A protein surface rich in hydroxyls, amides and charges is already well served by water. A binder must replace the hydrogen bonds it displaces while covering what little nonpolar area is available. That was the problem posed by glutamine--fructose-6-phosphate aminotransferase (GlmS) from Sulfurisphaera tokodaii.

The target sequence: VIEEIKNAERVIVIGAGTSYHAGLYFSIELNRLGINSLPVIASEYYNVRSKKGDLVFAISQSGETIDVLQGIRMMRNSGAKIISLTNVIESAIARESDYKIYMRAGPEIGVAATKTFTTQLASILFILSVLKKENLKKMEK

The starting antibody Fv: VH: QLQLQESGPGLVKPSETLTLTCTVSGGSISSRSYYWVWIRQPPGKGLEWIGHISYSGRTYYNPSLKSRVTVSVDTSKNQFSLKLNSVAATDTALYYCARTFWGDLGSAFDIWGQGTLVTVSS VL: QSALTQPASVSGSPGQSITISCTGTSSDVGSYNLVSWYQQHPGKAPELMIYKVSNRPSGVSDRFSGSKSGNTASLTISGLQAEDEADYYCSSYTSDYTWVFGGGTKLTVL

Predicted structure:
Amino acid sequence: VIEEIKNAERVIVIGAGTSYHAGLYFSIELNRLGINSLPVIASEYYNVRSKKGDLVFAISQSGETIDVLQGIRMMRNSGAKIISLTNVIESAIARESDYKIYMRAGPEIGVAATKTFTTQLASILFILSVLKKENLKKMEK
Amino acid sequence: QLQLQESGPGLVKPSETLTLTCTVSGGSISSRSYYWVWIRQPPGKGLEWIGHISYSGRTYYNPSLKSRVTVSVDTSKNQFSLKLNSVAATDTALYYCARTFWGDLGSAFDIWGQGTLVTVSS
Amino acid sequence: QSALTQPASVSGSPGQSITISCTGTSSDVGSYNLVSWYQQHPGKAPELMIYKVSNRPSGVSDRFSGSKSGNTASLTISGLQAEDEADYYCSSYTSDYTWVFGGGTKLTVL
Repeated sequence: VIEEIKNAERVIVIGAGTSYHAGLYFSIELNRLGINSLPVIASEYYNVRSKKGDLVFAISQSGETIDVLQGIRMMRNSGAKIISLTNVIESAIARESDYKIYMRAGPEIGVAATKTFTTQLASILFILSVLKKENLKKMEK
Repeated sequence: QLQLQESGPGLVKPSETLTLTCTVSGGSISSRSYYWVWIRQPPGKGLEWIGHISYSGRTYYNPSLKSRVTVSVDTSKNQFSLKLNSVAATDTALYYCARTFWGDLGSAFDIWGQGTLVTVSS
Repeated sequence: QSALTQPASVSGSPGQSITISCTGTSSDVGSYNLVSWYQQHPGKAPELMIYKVSNRPSGVSDRFSGSKSGNTASLTISGLQAEDEADYYCSSYTSDYTWVFGGGTKLTVL
């Protein structure tokens, strides 16, 4: 996953509601690291022209967010690769993704809506910490 | 707290156009978290999804009705509307407007109007 | 014709558990965790009982539960009460970006 983010020509981050806000934060921090990134409100996915070389980072707690699912299908058909961040194994979004990140790996996931946003942010912060660490290694070289 | 109210004629002649309006109160039709839906129920029969529309006017329709149906939104009046062309007796039904929550927590029809009966008769 | 198959009727005695099935295809129930269930009492609008296969909205009794296996979703009502007598509809999202309903099931409480 980290290598895909680093090698992408552009990272498109798509989500709805609170997942969009988590994605907006991620996109801002990616741009600060020199990674070209575009945050997308899922309901407006059809305004975005994707292409081969794009990486789509799809954020959906349920893995069943319809606008996200429609967006990743369109972007995949245009040649983009899809990474999903979801809490549900075998959800529709996870099944249609090339790479999958699961926020919780427990068997009985019963999470209140407010905990969903915190879990998304924690996963995003972890990814960013690894990317920042690799940037420091490059500079030391 | 949010309520939906259907309005329109109870009787429409065959081959004419049925127009219904749903007024949203206690909330805004402009929210990106919701889509606005028309569903009908012929007398003594089950539910049929007609179509839905977002705040921005994006629509999806039941394929069996797509050639005859238009759903529209008027944000200034906090209303959305159904237009069904070339009606026949088989279009006699109780017509509901409803709200679909639409987002990360899934999607379903969570708020329904009371329904309005439309009879197609000559 | 409904796209989802439900039994026309089911019955049970007070205190029993009953299950209503909703069978679709791999293009709807089988592909999406977007099955919902609606209760409709005579002369009234439907009410959402279950969404996302197994989630209860606020205010719905925990006697109502939902599940899915393959192309079939199920609504289970435990501790059956007279007020549960109603028509029940399932609904699913489809790969064609549409929604479909089951034909409905009349629940009779004996």

All structures and all shifts in binding described here came from computation, with no measurement to confirm them. Numbering is sequential along each chain; antibody residues are marked VH or VL, and unmarked residues belong to the target. Each mutant was built on, and compared with, the best design so far, called the baseline.

The first mutant put aspartate in place of VH Trp102 and valine in place of VH Ser107, both in CDR-H3. The starting antibody had no reliable placement on the target, so neither had assignable contacts. The mutant scored just as poorly and was set aside. Its placement was equally uncertain.

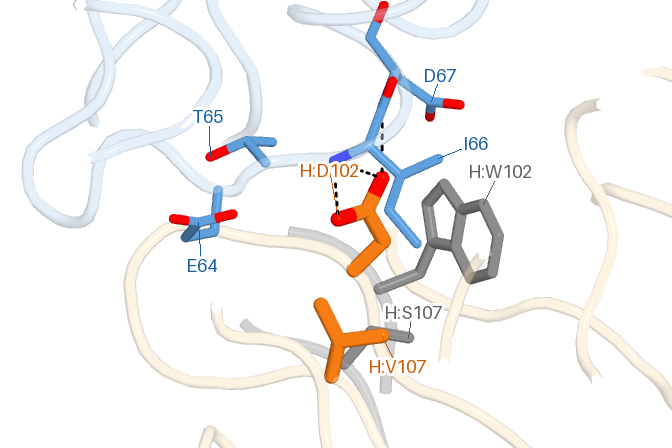
Aspartate at VH 102 and valine at VH 107 near Ile66 and Asp67, with old side chains gray, new ones orange and target residues blue. Here and below, any dashes link polar atoms that lie close in one sampled model; the discussion ignores those that don't recur across predictions.

Again from the starting design, tyrosine went in place of VH Trp102 and serine in place of VH Leu105. Predicted affinity rose, and this became the baseline. A defined complex emerged, with VH Tyr102 lying against Asp67 and hydrogen-bonding to it, while VH Ser105 found no lasting partner. Smaller, more polar side chains may have suited this surface, though neither swap was tested alone.

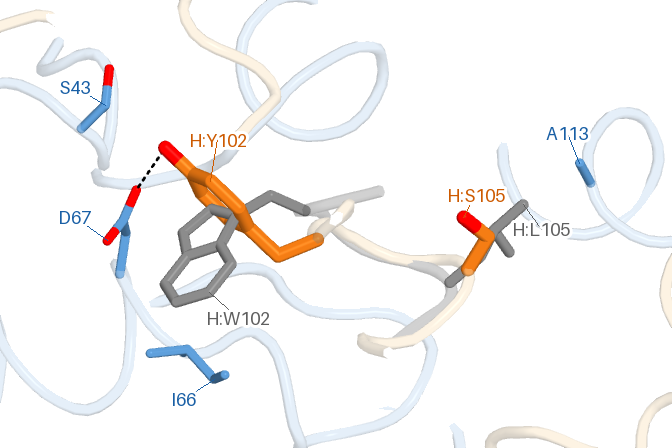
Tyrosine at VH 102 and serine at VH 105, with Ser43, Ile66 and Asp67.

Next came asparagine in place of VH Asp104, a CDR-H3 residue that hydrogen-bonded to Ser19 and Thr65 and rested against Gln61. Computed binding went down sharply, and the aspartate stayed. The mutant could no longer be placed with confidence. Asparagine keeps the shape of aspartate but loses its charge and turns an acceptor into a donor, so these target hydroxyls probably preferred a carboxylate.

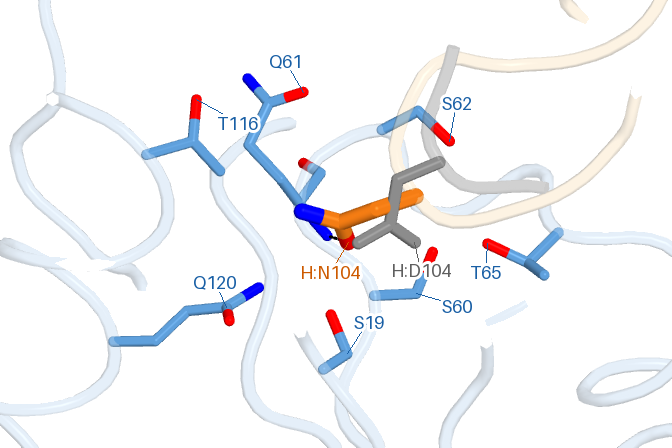
Asparagine at VH 104, with Ser19, Gln61 and Thr65.

In CDR-H2, tyrosine was tried in place of VH Ser54, which had no consistent contact. The calculation favored the swap, and it was kept. VH Tyr54 packed against Ser43 and Glu44 and hydrogen-bonded to both, apparently spanning a gap that serine could not. VH Arg32 and VH Arg58 also gained bonds to Ser43, although those from VH Tyr55 to Glu44 and VH Ser56 to Tyr46 were lost.

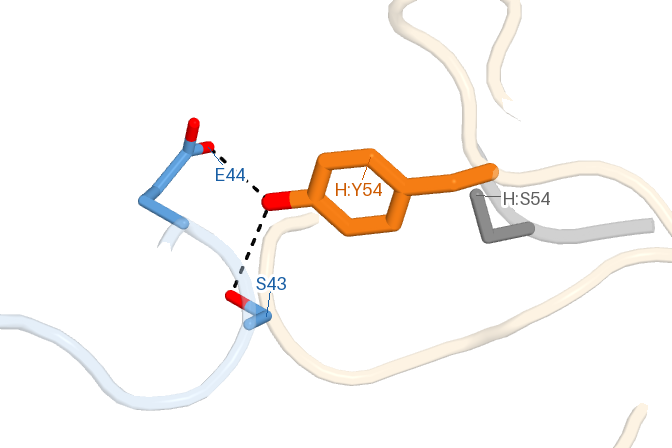
Tyrosine at VH 54, beside Ser43 and Glu44.

Histidine in place of VH Tyr102 was paired with tyrosine in place of VL Trp99, in CDR-L3. Both old rings leaned on Ile66, and VH Tyr102 on Asp67 too. Predicted affinity held about level, leaving the baseline unchanged. The histidine still met Ile66 and bonded to Asp67, but the smaller VL ring only grazed Ile66. Elsewhere VH Asp104 gained hydrogen bonds and VH Tyr60 lost them, so the changes may have cancelled.

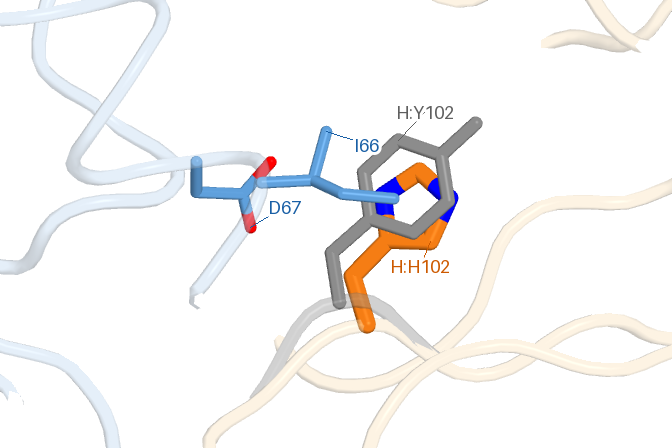
Histidine at VH 102, with Ile66 and Asp67.

Another mutant carried asparagine in place of VH Ser33 in CDR-H1, with histidine in place of VH Thr100 and aspartate in place of VH Phe101 in CDR-H3. None of the originals engaged the target steadily. It scored below the baseline and was dropped. Of the new residues only the histidine reached the target, brushing Ile66, and VH Ser56 regained its bond to Tyr46. These contacts did not explain the decline.

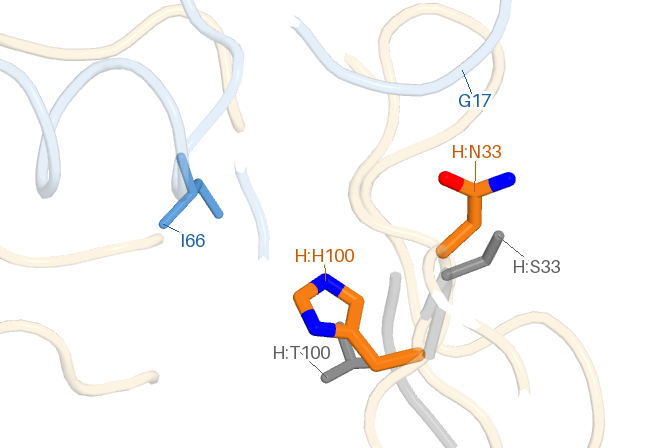
Histidine at VH 100 and asparagine at VH 33, with Gly17 and Ile66.

Histidine in place of VH Thr100 and aspartate in place of VH Phe101 were then combined with serine in place of VH His52, a CDR-H2 residue likewise without a regular partner. Computed binding hardly moved, and nothing was retained. The new residues made no steady contacts, while VH Asp104 traded its Ser19 bond for bonds to Gln61 and Ser62. The comparison cast suspicion on the earlier VH Asn33, although VH Ser52 might instead have offset a penalty.

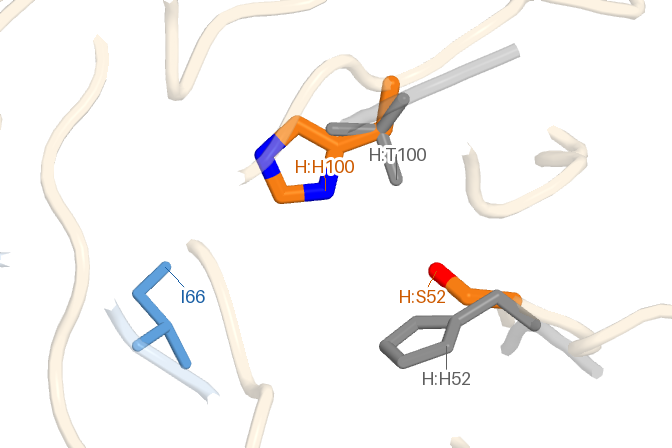
Histidine at VH 100 and serine at VH 52, with Ile66.

Aspartate in place of VH Phe101 was next joined by lysine in place of VL Asn33. This CDR-L1 asparagine sat against Glu64 and hydrogen-bonded to it through its own backbone. The pair was strongly disfavored by the calculation and discarded. No dependable binding arrangement remained. Lysine near glutamate looks attractive, but its length may have disrupted a close fit; it was the likelier culprit, since the complex had survived VH Asp101 before.

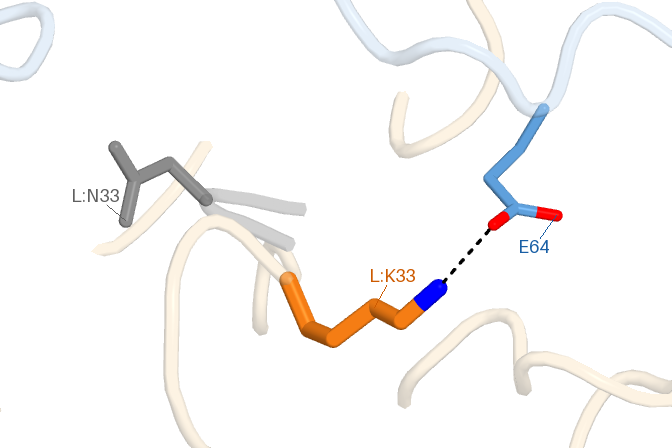
Lysine at VL 33, with Glu64.

Asparagine in place of VH His52 then accompanied aspartate in place of VH Phe101, both at positions lacking stable contacts. The mutant scored slightly above the baseline and replaced it. Neither new residue held on to the target, but the backbone of VH Tyr102 now hydrogen-bonded to the backbones of Ile66 and Asp67. The small gain may have come indirectly, through a better-seated CDR-H3.

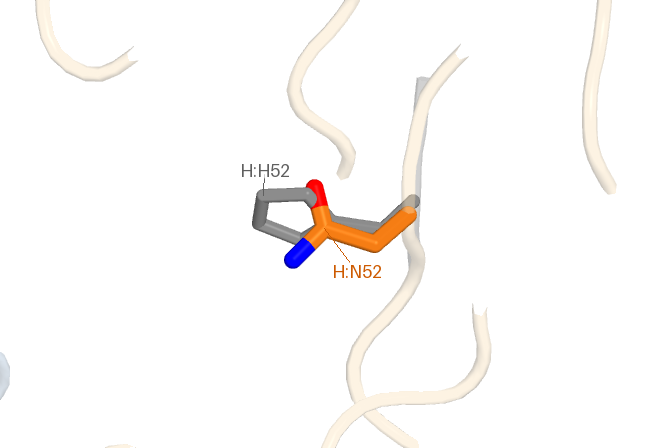
Asparagine at VH 52, with no target residue near enough to draw.

Histidine was restored in place of VH Asn52, which had no steady partner, together with tyrosine in place of VL Ser31, whose backbone bonded from CDR-L1 to Arg95. The calculation was largely indifferent, so the baseline stood. The tyrosine kept that bond, packed against Arg95 and hydrogen-bonded to Glu96, while VH Arg32 lost its salt bridge to Glu44. That loss, or the reversion itself, could have masked a benefit.

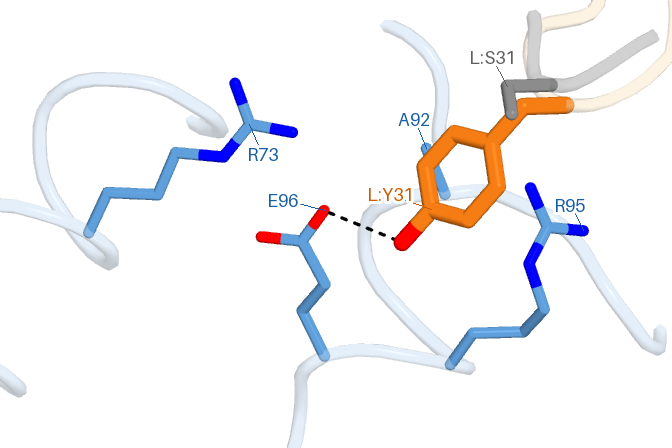
Tyrosine at VL 31, near Arg95 and Glu96.

CDR-L3 received alanine in place of VL Thr94, glycine in place of VL Ser95 and serine in place of VL Asp96. Only VL Ser95 had touched the target, faintly, at Arg73. Predicted affinity was essentially unchanged, and the swaps were left behind. VL Ser96 merely skimmed Gln70 and Arg73, suggesting that these side chains were peripheral in either form.

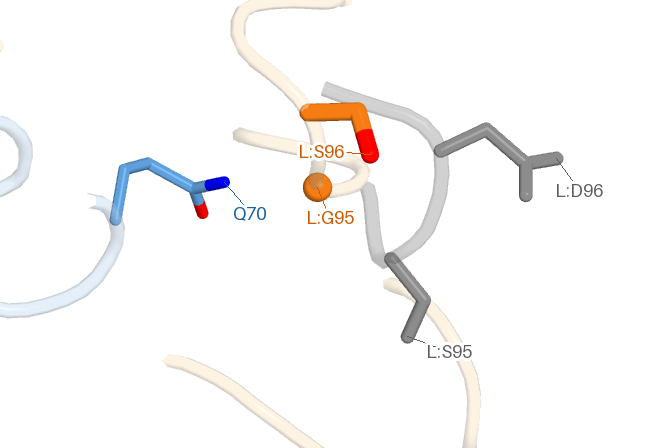
Serine at VL 96 and glycine at VL 95, with Gln70.

Tyrosine in place of VH Arg58 was tested with lysine in place of VL Asn33. The arginine, in CDR-H2, had bonded to the backbone of Ser43, and the asparagine had held Glu64. Predicted affinity fell steeply, and neither swap was adopted. The antibody again lacked a trustworthy placement. This strengthened the case against VL Lys33 but left the cost of losing the arginine unknown.

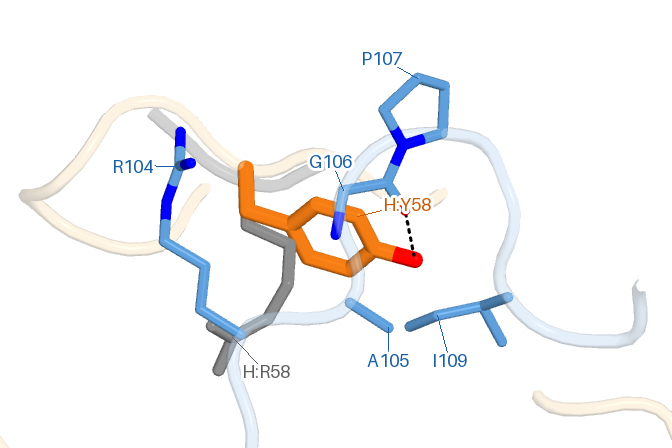
Tyrosine at VH 58, with target residues Arg104, Pro107 and Ile109.

Asparagine went in place of VH Tyr60, which hydrogen-bonded from CDR-H2 to Tyr45 and Gln70, and serine in place of the unengaged VL Asp96. The mutant scored about even with the baseline and was not carried forward. The shorter VH Asn60 scarcely reached Gln70, but VH Arg58 picked up a bond to Tyr45, perhaps compensating.

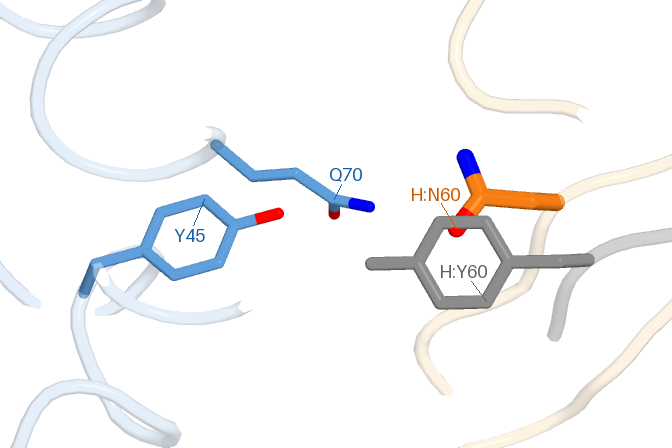
Asparagine at VH 60, with Tyr45 and Gln70.

Tyrosine in place of VH Arg32 was combined with glutamate in place of VH Asp104. The CDR-H1 arginine had lain against Ile41, formed a salt bridge with Glu44 and bonded through its backbone to Ser43; the aspartate had bonded to Ser19 and Thr65. Computed binding went up, and both swaps were kept. VH Tyr32 covered Ile41 and Glu44, and neighboring VH Ser33 gained bonds to Ser43 and Asp67. VH Glu104 gave up Ser19 but kept Thor65, packed against Ser60 and bonded to the backbone of Gln61. Unlike asparagine, glutamate preserved the charge, which plausibly mattered, though either swap could have supplied the gain.

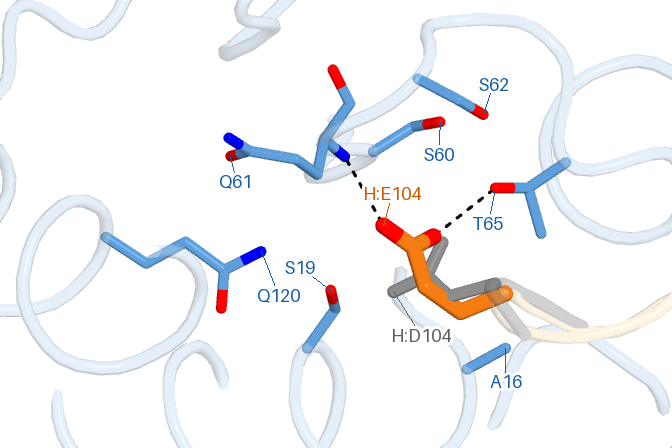
Glutamate at VH 104, with Ser19, Ser60, Gln61 and Thr65.

This mutant was the best overall, with a confidently modelled interface and predicted binding far above the start. It carried VH Tyr32, VH Asn52, VH Tyr54, VH Asp101, VH Tyr102, VH Glu104 and VH Ser105, with VL unchanged.

The final design: VH: QLQLQESGPGLVKPSETLTLTCTVSGGSISSYSYYWVWIRQPPGKGLEWIGNIYYSGRTYYNPSLKSRVTVSVDTSKNQFSLKLNSVAATDTALYYCARTDYGESGSAFDIWGQGTLVTVSS VL: QSALTQPASVSGSPGQSITISCTGTSSDVGSYNLVSWYQQHPGKAPELMIYKVSNRPSGVSDRFSGSKSGNTASLTISGLQAEDEADYYCSSYTSDYTWVFGGGTKLTVL

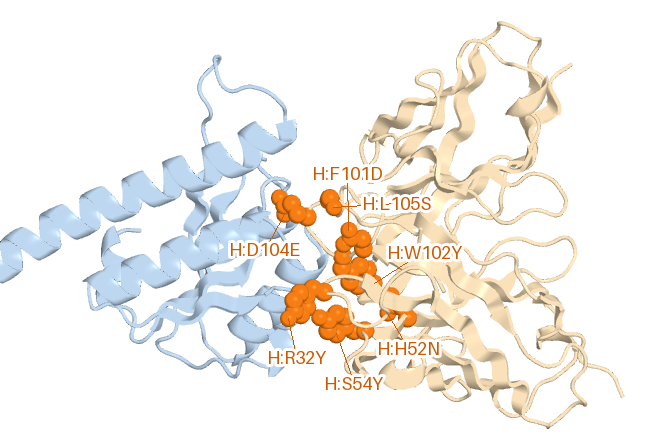
The final complex, with the target pale blue, the antibody pale orange and side chains that differ from the start as orange spheres.

The predictions most clearly favored an acid at VH 104, facing Thr65 and its polar neighbors, and tyrosine at VH 54, offering a ring and a hydroxyl to Ser43 and Glu44. Paired swaps also supported tyrosine at VH 102 over Ile66 and Asp67, and at VH 32 over Ile41 and Glu44. In the favored model, VL Leu34, VL Tyr93 and VL Trp99 gave Ile66 nonpolar cover, VH Ser33 and VH Tyr35 hydrogen-bonded to Asp67, and compact VL Asn33 fitted against Glu64. The calculation disfavored a neutral amide at VH 104 and, less cleanly, combinations containing lysine at VL 33 or asparagine at VH 33. Changes around the edge brought no net predicted gain, so the preference was for aromatic cover over the central patch, supported by well-matched hydrogen bonds.